# Mutating a minibinder against an Actinomycetes transcriptional regulator

Our target is a transcriptional regulator from Actinomycetes, or possibly one domain of it: MSPSVGKANRDKGARAELAVVKWLRDNGWPGAERAIATGHRSRIRERADLGDITGTPGLVWQVTDRGDIEQLAVMTRRLAETDAQRAAAHADYGFLVQRRRGAADPGKWWVHLGGLNFALLTRVEPPMFEGFVRLALSDLTRLLHRAGYGTPATSEENR

We start from this minibinder: MDDEEFEEEIEEIMEEILEKVEEVAKGDEELEEAAELVRKGFEVVVKNPDINFDFILPKYPELQDLFDEFERKVDEARRRRR

In silico complex, binder last:
Amino acid sequence: MSPSVGKANRDKGARAELAVVKWLRDNGWPGAERAIATGHRSRIRERADLGDITGTPGLVWQVTDRGDIEQLAVMTRRLAETDAQRAAAHADYGFLVQRRRGAADPGKWWVHLGGLNFALLTRVEPPMFEGFVRLALSDLTRLLHRAGYGTPATSEENR
Amino acid sequence: MDDEEFEEEIEEIMEEILEKVEEVAKGDEELEEAAELVRKGFEVVVKNPDINFDFILPKYPELQDLFDEFERKVDEARRRRR
């Protein structure tokens, strides 16, 4: 009798999303939360798909724990999906976060941008060429703070 | 090294590597599009000394290698400044 692979995969995905939410809360977005707070994802079809995380004004996030994301066709499709979520949310940027095996700290996880530029790379539409930009979530966070997103650590601990 | 000399060194590194990028991409429309993104990436690297990022270009390793070379040279120049 085989274990439930579907349940294990859903649990891993939810854990990755929650890990990124917690990291964002600790790093300047105290209102960050999973887009699906309760219930099944299929029950959200009456709303536009705005990514996996809410509470980050101007920013959209997709989080994946799947190993096949490193295949170019999969990455290209997911990045296009992320940009559609950004556009639907009227957000400034959309990010695809990939959990890295062996890294418990989400700050070390990869964040991917298709041919799409981040604010500092300027406003180029995502090209459909075979490639993408990758950086650590912690690096992206520093860049976002410099661009005015999020609330850096406050008061006494930051003095 | 004073601030003017450091900025001049960074500019020289950028010009050197950009010439190589343009030569690699010359005459290939898809490579020229990728090279434009690499060029914009150089600007980000220069403007953000504590940010690292990679291009992942499975079909164009020569452009990826040139970007990595740029980052190495800039990092080395920054360490010497310190």

Every structure and binding effect here is computed rather than measured, and any of them may be mistaken.

## Round 1: Gly41→Glu

We begin in the binder's second helix, where Gly41, which has no steady contact with the target, becomes glutamate. Predicted affinity decreases sharply, and no reliable bound pose emerges. Perhaps there is too little room here for a long side chain. The starting design remains our template, the design we build on.

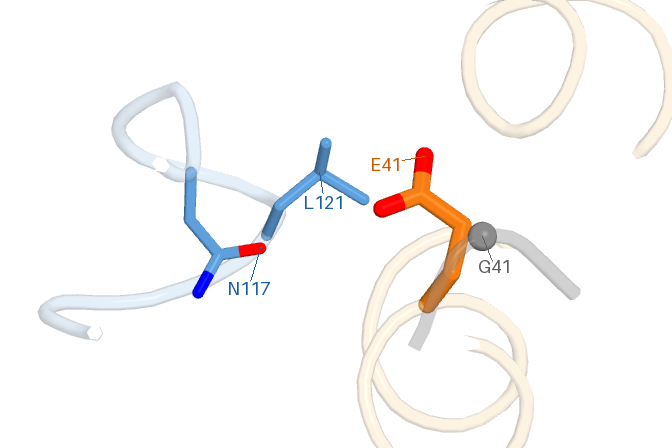
Gly41→Glu overlaid on the template's pose, with the old side chain gray, the new one orange, and target Asn117 and Leu121 blue. These views use one predicted model apiece and draw its polar contacts as dashes; the text follows the consensus of the predictions, so the two can differ.

## Round 2: Val44→Ile, Asp54→Val, Leu57→Phe

Now three mutations together. Val44, in the second helix, has no steady partner, and loop residue Leu57 only grazes target Phe129, Glu130 and Gly131. Asp54, on the binder's strand, holds target Arg134 by a backbone hydrogen bond and a salt bridge.

Predicted affinity is essentially unchanged, so we keep the template. Ile44 meets target Phe118 and Thr122, and Phe57 rests on Phe129. Val54 keeps the backbone bond but trades the salt bridge for packing. Gains and losses may cancel.

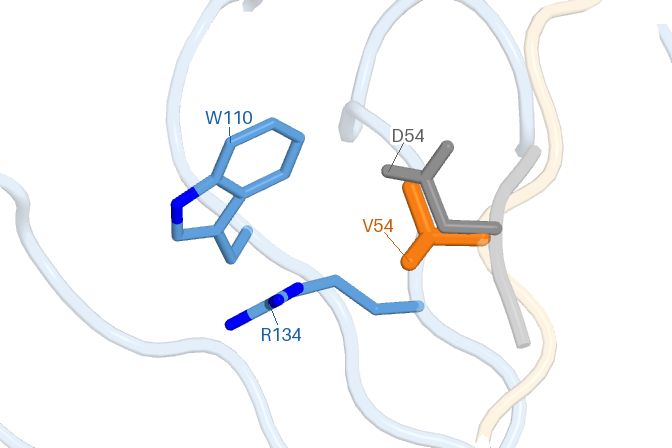
Asp54→Val beside target Trp110 and Arg134.

## Round 3: Phe55→Asn

Next along the strand, Phe55 lies against target Val133, and we make it asparagine. The modelled interface deteriorates severely, leaving the binder's placement uncertain. A small polar amide probably cannot replace the ring's hydrophobic cover. Phenylalanine stays.

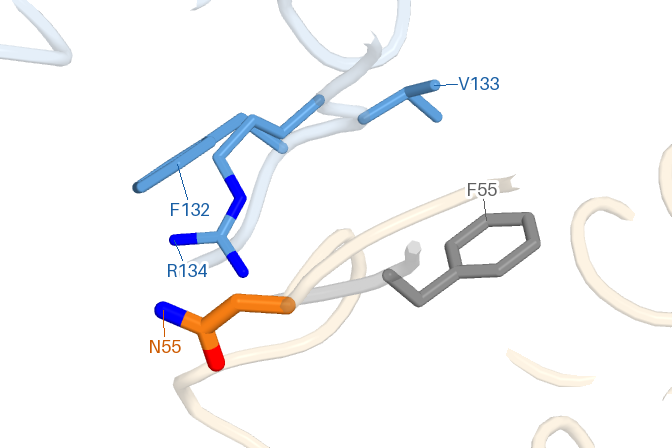
Phe55→Asn overlaid on the template's pose, with target Phe132, Val133 and Arg134.

## Round 4: Asp54→Glu

Back to Asp54, the partner of target Arg134. What if we keep its charge and add one methylene? Predicted affinity increases, and this becomes the template. Glu54 makes the same backbone bond and salt bridge, so the contacts alone don't explain the gain. Its longer reach may let the charges meet with less strain.

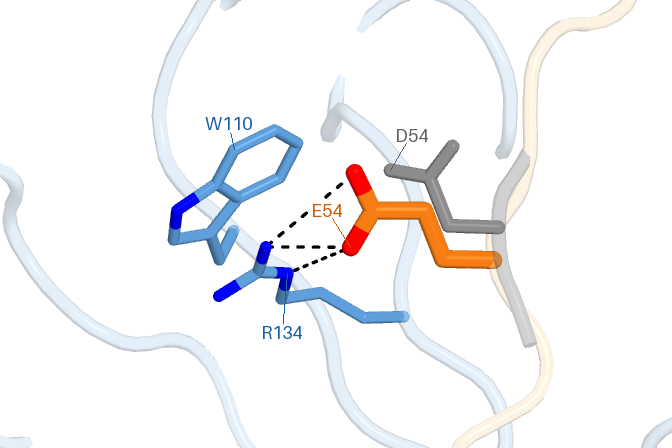
Asp54→Glu with target Trp110 and Arg134.

## Round 5: Asp50→Glu, Phe53→Glu, Lys59→Arg

All three sit in binder loops. Asp50 forms salt bridges with target Arg142 and Arg146, Phe53 touches target Phe118 and Val133, and Lys59 pairs with target Glu130.

By the score, the variant is far inferior, and it has no dependable pose. Two mutations preserve charge, so the natural suspect is Glu53, a carboxylate facing a hydrophobic patch, but we cannot separate the three.

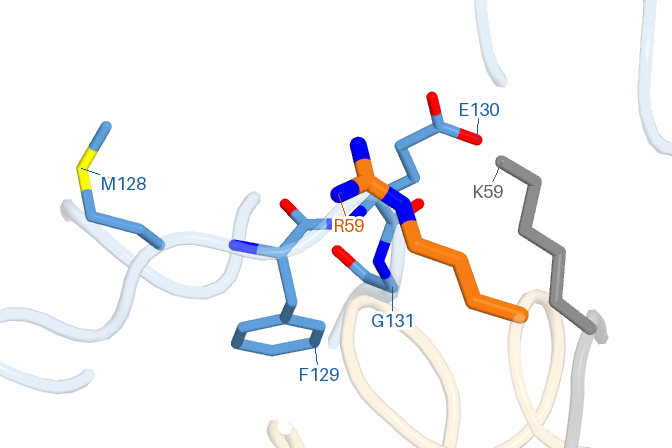
Lys59→Arg overlaid on the template's pose, near target Phe129, Glu130 and Gly131.

## Round 6: Val44→Leu, Asn48→Asp, Lys59→Asn

In the current template, Val44 nestles against target Phe118, Thr122 and Val124. Loop residue Asn48 touches target Leu143 and hydrogen-bonds to Arg146, while Lys59 has its salt bridge to target Glu130.

Predicted affinity decreases steeply, and the complex cannot be modelled with confidence. Leucine may fit poorly, aspartate may be costly to bury, or the lost lysine charge may matter. We keep none of them.

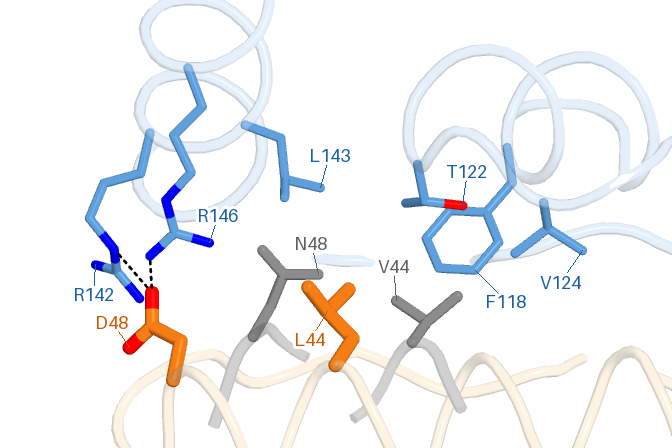
Val44→Leu and Asn48→Asp among target Phe118, Thr122, Val124, Leu143 and Arg146.

## Round 7: Glu11→Lys, Val45→Ala, Asn52→Pro

Glu11 and Val45, in the binder's first and second helices, have no steady target contacts, and loop residue Asn52 just brushes target Leu135 and Asp139.

The modelled interface deteriorates badly, with no trustworthy pose. Direct contacts explain little here. Proline could distort the loop leading into the strand, or alanine could loosen the binder's own core.

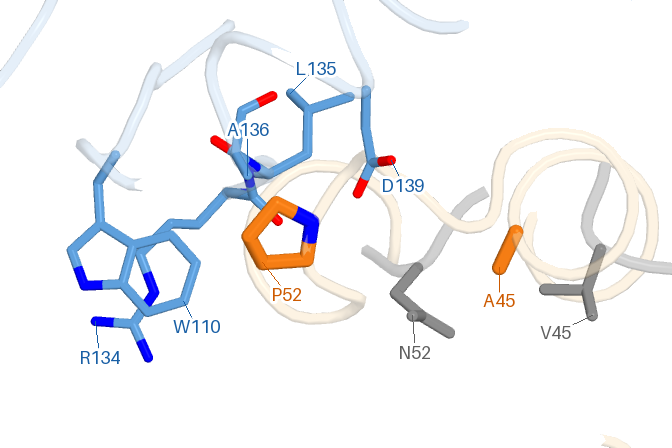
Asn52→Pro and Val45→Ala overlaid on the template's pose, with target Arg134, Leu135 and Asp139.

## Round 8: Asp50→His, Phe53→Met, Phe55→Trp

Here we change Asp50, the partner of target Arg142 and Arg146, along with both phenylalanines that cover target Phe118 and Val133.

The result is far inferior by the score and yields no convincing complex. Histidine gives up the negative charge, while methionine and tryptophan reshape the hydrophobic surface. Any of these could be responsible.

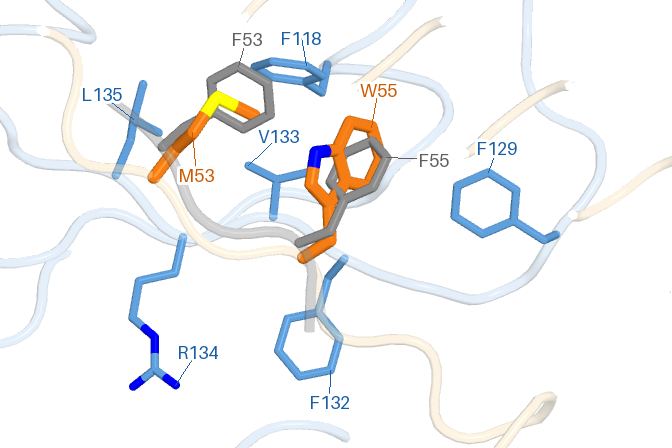
Phe55→Trp and Phe53→Met with target Phe118, Phe129 and Val133.

## Round 9: Leu37→Lys

Leu37, on the second helix, leans on target Pro127 and Phe129. With lysine there, predicted affinity holds about level, and the template stands. Lys37 lies along target Met128 and Phe129, and binder Phe53 picks up target Leu143. Presumably lysine's hydrocarbon stem stands in for leucine while its charge stays solvated.

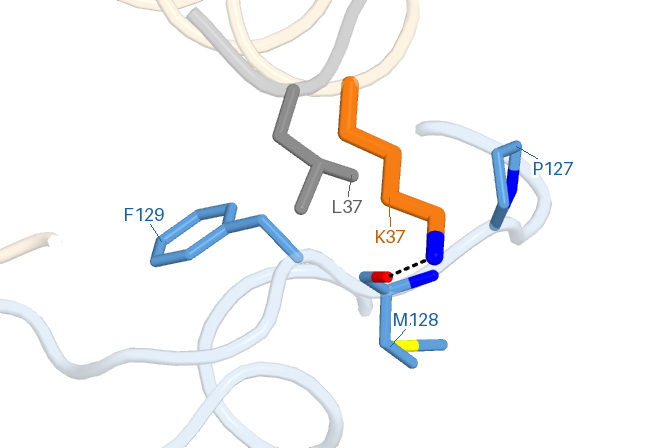
Leu37→Lys beside target Pro127, Met128 and Phe129.

## Round 10: Asp28→Pro, Asn48→Phe, Ile56→Ser

Asp28, in the second helix, has no steady target partner. Asn48 contacts target Leu143 and Arg146, and strand residue Ile56 meets target Phe132 through both backbone and side chain.

The modelled interface improves, and all three mutations enter the template. Phe48 settles against target Thr122 and Leu143, Ser56 keeps only the backbone bond, and Pro28 stays off the interface. Binder Lys47 gains a hydrogen bond to Thr122's backbone, while salt bridges to target Arg142 and Glu130 disappear. Added packing or a stiffer backbone might explain the gain, but neither is isolated.

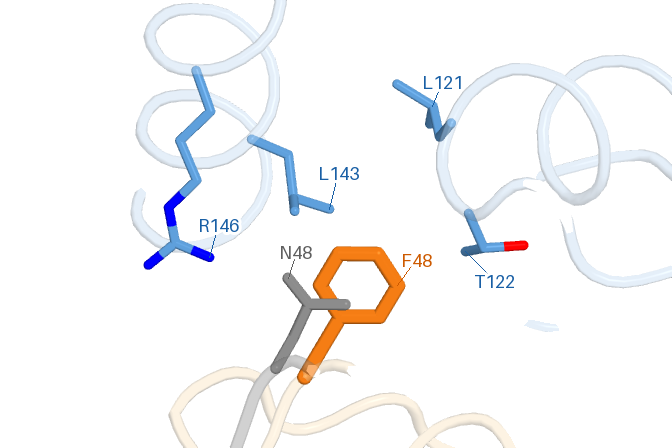
Asn48→Phe with target Leu121, Thr122, Leu143 and Arg146.

## Round 11: Glu33→Lys, Phe48→Asn, Ser56→Ile

Glu33, on the second helix, skims target Glu130 and now reverses its charge. Phe48, against target Thr122 and Leu143, and Ser56, bonded to target Phe132, both revert.

This design is superior by the score and becomes the template. Asn48 touches target Thr122 and hydrogen-bonds to its backbone, and Ile56 covers target Phe132 and Arg134. Binder Asp50 regains its bridge to Arg142, Lys59 reaches target Leu72, and Tyr60 bonds to target Glu130. Lys33 has no steady contact, though it may relieve repulsion near Glu130.

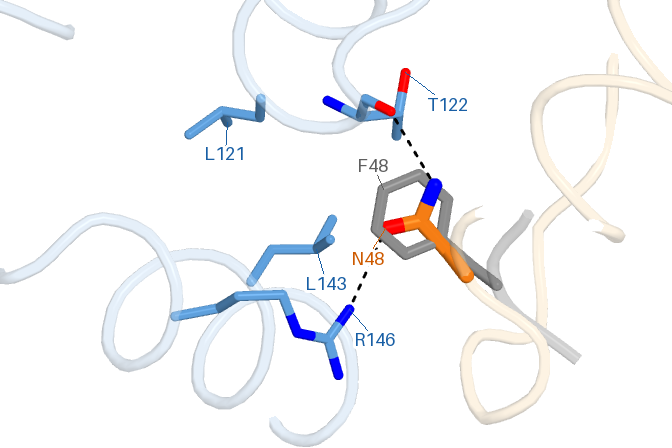
Phe48→Asn with target Leu121, Thr122, Leu143 and Arg146.

## Round 12: Ile56→Ser

Now serine alone replaces Ile56, which lies across target Phe132 and Arg134. Predicted affinity decreases, so isoleucine stays. Ser56 retains the backbone bond and some contact with Phe132 but no longer packs against Arg134, which binder Glu54 now does. The larger, strand-favoring side chain seems to help, suggesting that round 10 succeeds despite its serine.

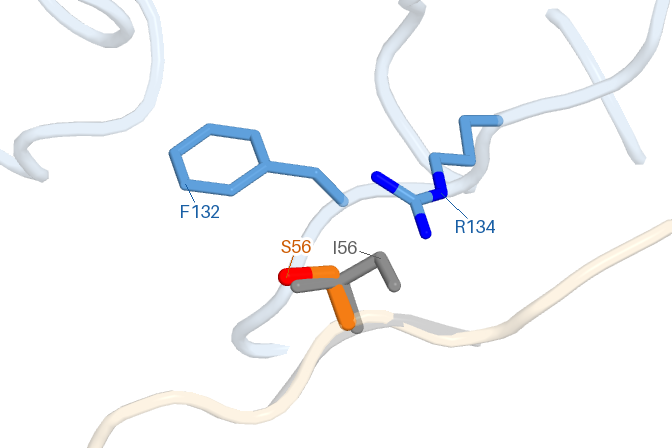
Ile56→Ser beside target Phe132 and Arg134.

## Round 13: Gly41→Arg

We revisit Gly41, still without a target partner, this time with a positive charge. The modelled interface deteriorates. Arg41 finds no steady partner either, and binder Glu36 and Lys40 lose target Pro127, while Lys59 loses target Leu72. Both charges cost something here, so bulk is the likelier problem.

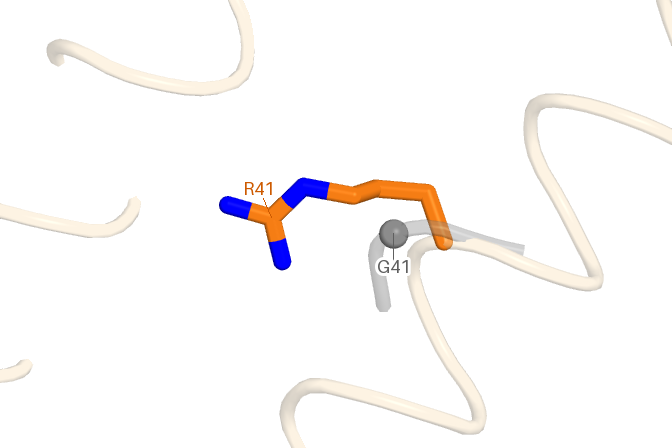
Gly41→Arg, with no target residue close enough to be drawn.

## Round 14: Leu37→His, Val44→Thr, Phe53→Trp

Leu37 touches target Pro127 and Phe129. Val44 sits against target Phe118, Thr122 and Val124, and binder Phe53 shares Phe118.

By the score, this combination is inferior. His37 loses Pro127 and Thr44 loses Val124, although Trp53 adds target Val133. More polar side chains may loosen the helix's hydrophobic grip, but lysine is tolerated at position 37, and tryptophan's bulk could also contribute.

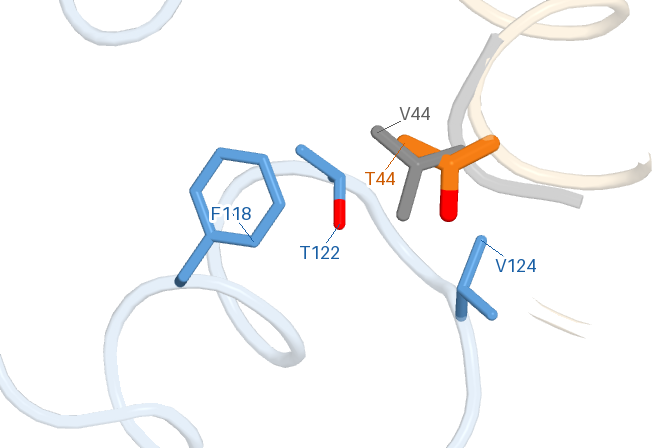
Val44→Thr against target Phe118, Thr122 and Val124.

## Round 15: Leu37→Lys, Asn48→Glu, Ile51→Thr

Leu37, on target Pro127 and Phe129, changes along with two loop residues: Asn48, bonded to target Thr122, and Ile51, resting on target Asp139 and Leu143.

Predicted affinity decreases greatly. Lys37 keeps only Phe129, Glu48 pairs with target Arg146, and Thr51 hydrogen-bonds to target Arg142, while binder Asp50 loses its salt bridges to both arginines. Lys37 alone is neutral in an earlier template, so suspicion falls on the loop, where new polar contacts may displace more useful ones.

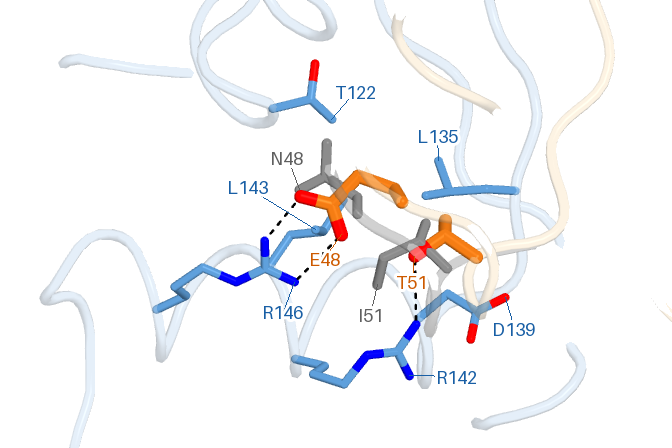
Asn48→Glu and Ile51→Thr with target Thr122, Asp139, Arg142, Leu143 and Arg146.

## Round 16: Pro58→Ala

Pro58, in the loop after the strand, touches target Leu72 and becomes alanine. The modelled interface deteriorates drastically, and no credible pose remains. Proline's ring probably both supplies packing and holds the loop in shape. The template is unchanged.

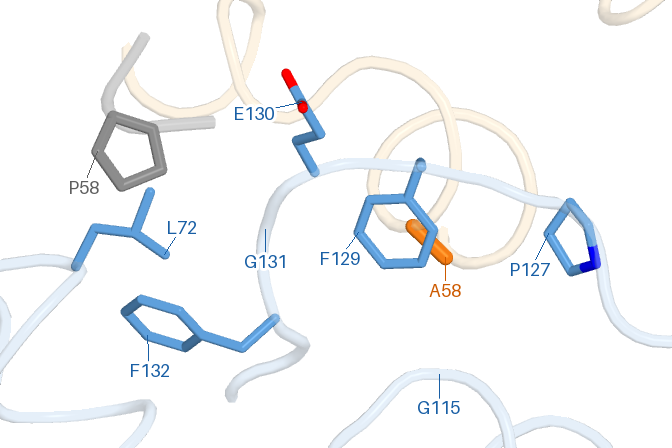
Pro58→Ala overlaid on the template's pose, with target Leu72, Phe129, Glu130 and Phe132.

## What this target wants from a binder

The best design overall comes from round 11: MDDEEFEEEIEEIMEEILEKVEEVAKGPEELEKAAELVRKGFEVVVKNPDINFEFILPKYPELQDLFDEFERKVDEARRRRR

It carries Asp28→Pro, Glu33→Lys and Asp54→Glu, is far superior to the start by the score, and has a confidently predicted interface. Of these mutations, only Asp54→Glu is tested alone or makes steady target contact.

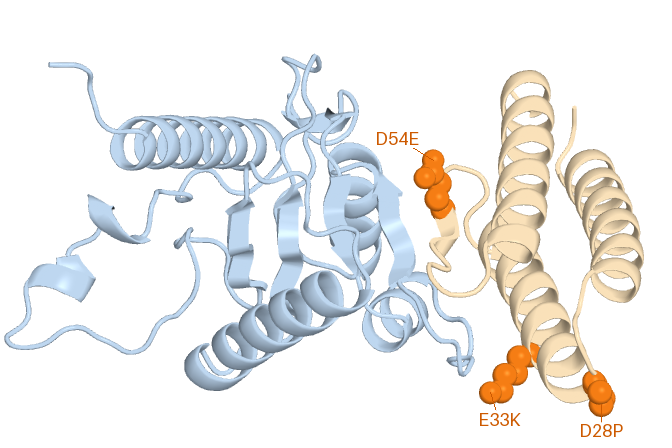
The final complex, with the target pale blue, the binder pale orange, and side chains that differ from the start as orange spheres.

The predictions favor a binder strand whose backbone pairs with target Phe132 and Arg134. On it, they prefer glutamate at 54 for Arg134, phenylalanine at 55 for target Phe129 and Val133, and isoleucine at 56, with proline following at 58.

Before the strand, they favor an acidic Asp50 facing target Arg142 and Arg146, with hydrophobic Ile51 on target Leu143 and Phe53 on target Phe118, although that evidence comes from combined mutations. On the helix, the favored pattern is a branched hydrophobic residue at 44, a hydrocarbon stretch at 37 for target Phe129, and glycine at 41.

They argue against long charged side chains at 41, small polar ones at 55 or 56, and alanine at 58. More tentatively, they also disfavor acidic residues at 48 or 53, and new polar contacts that cost Asp50 both its salt bridges.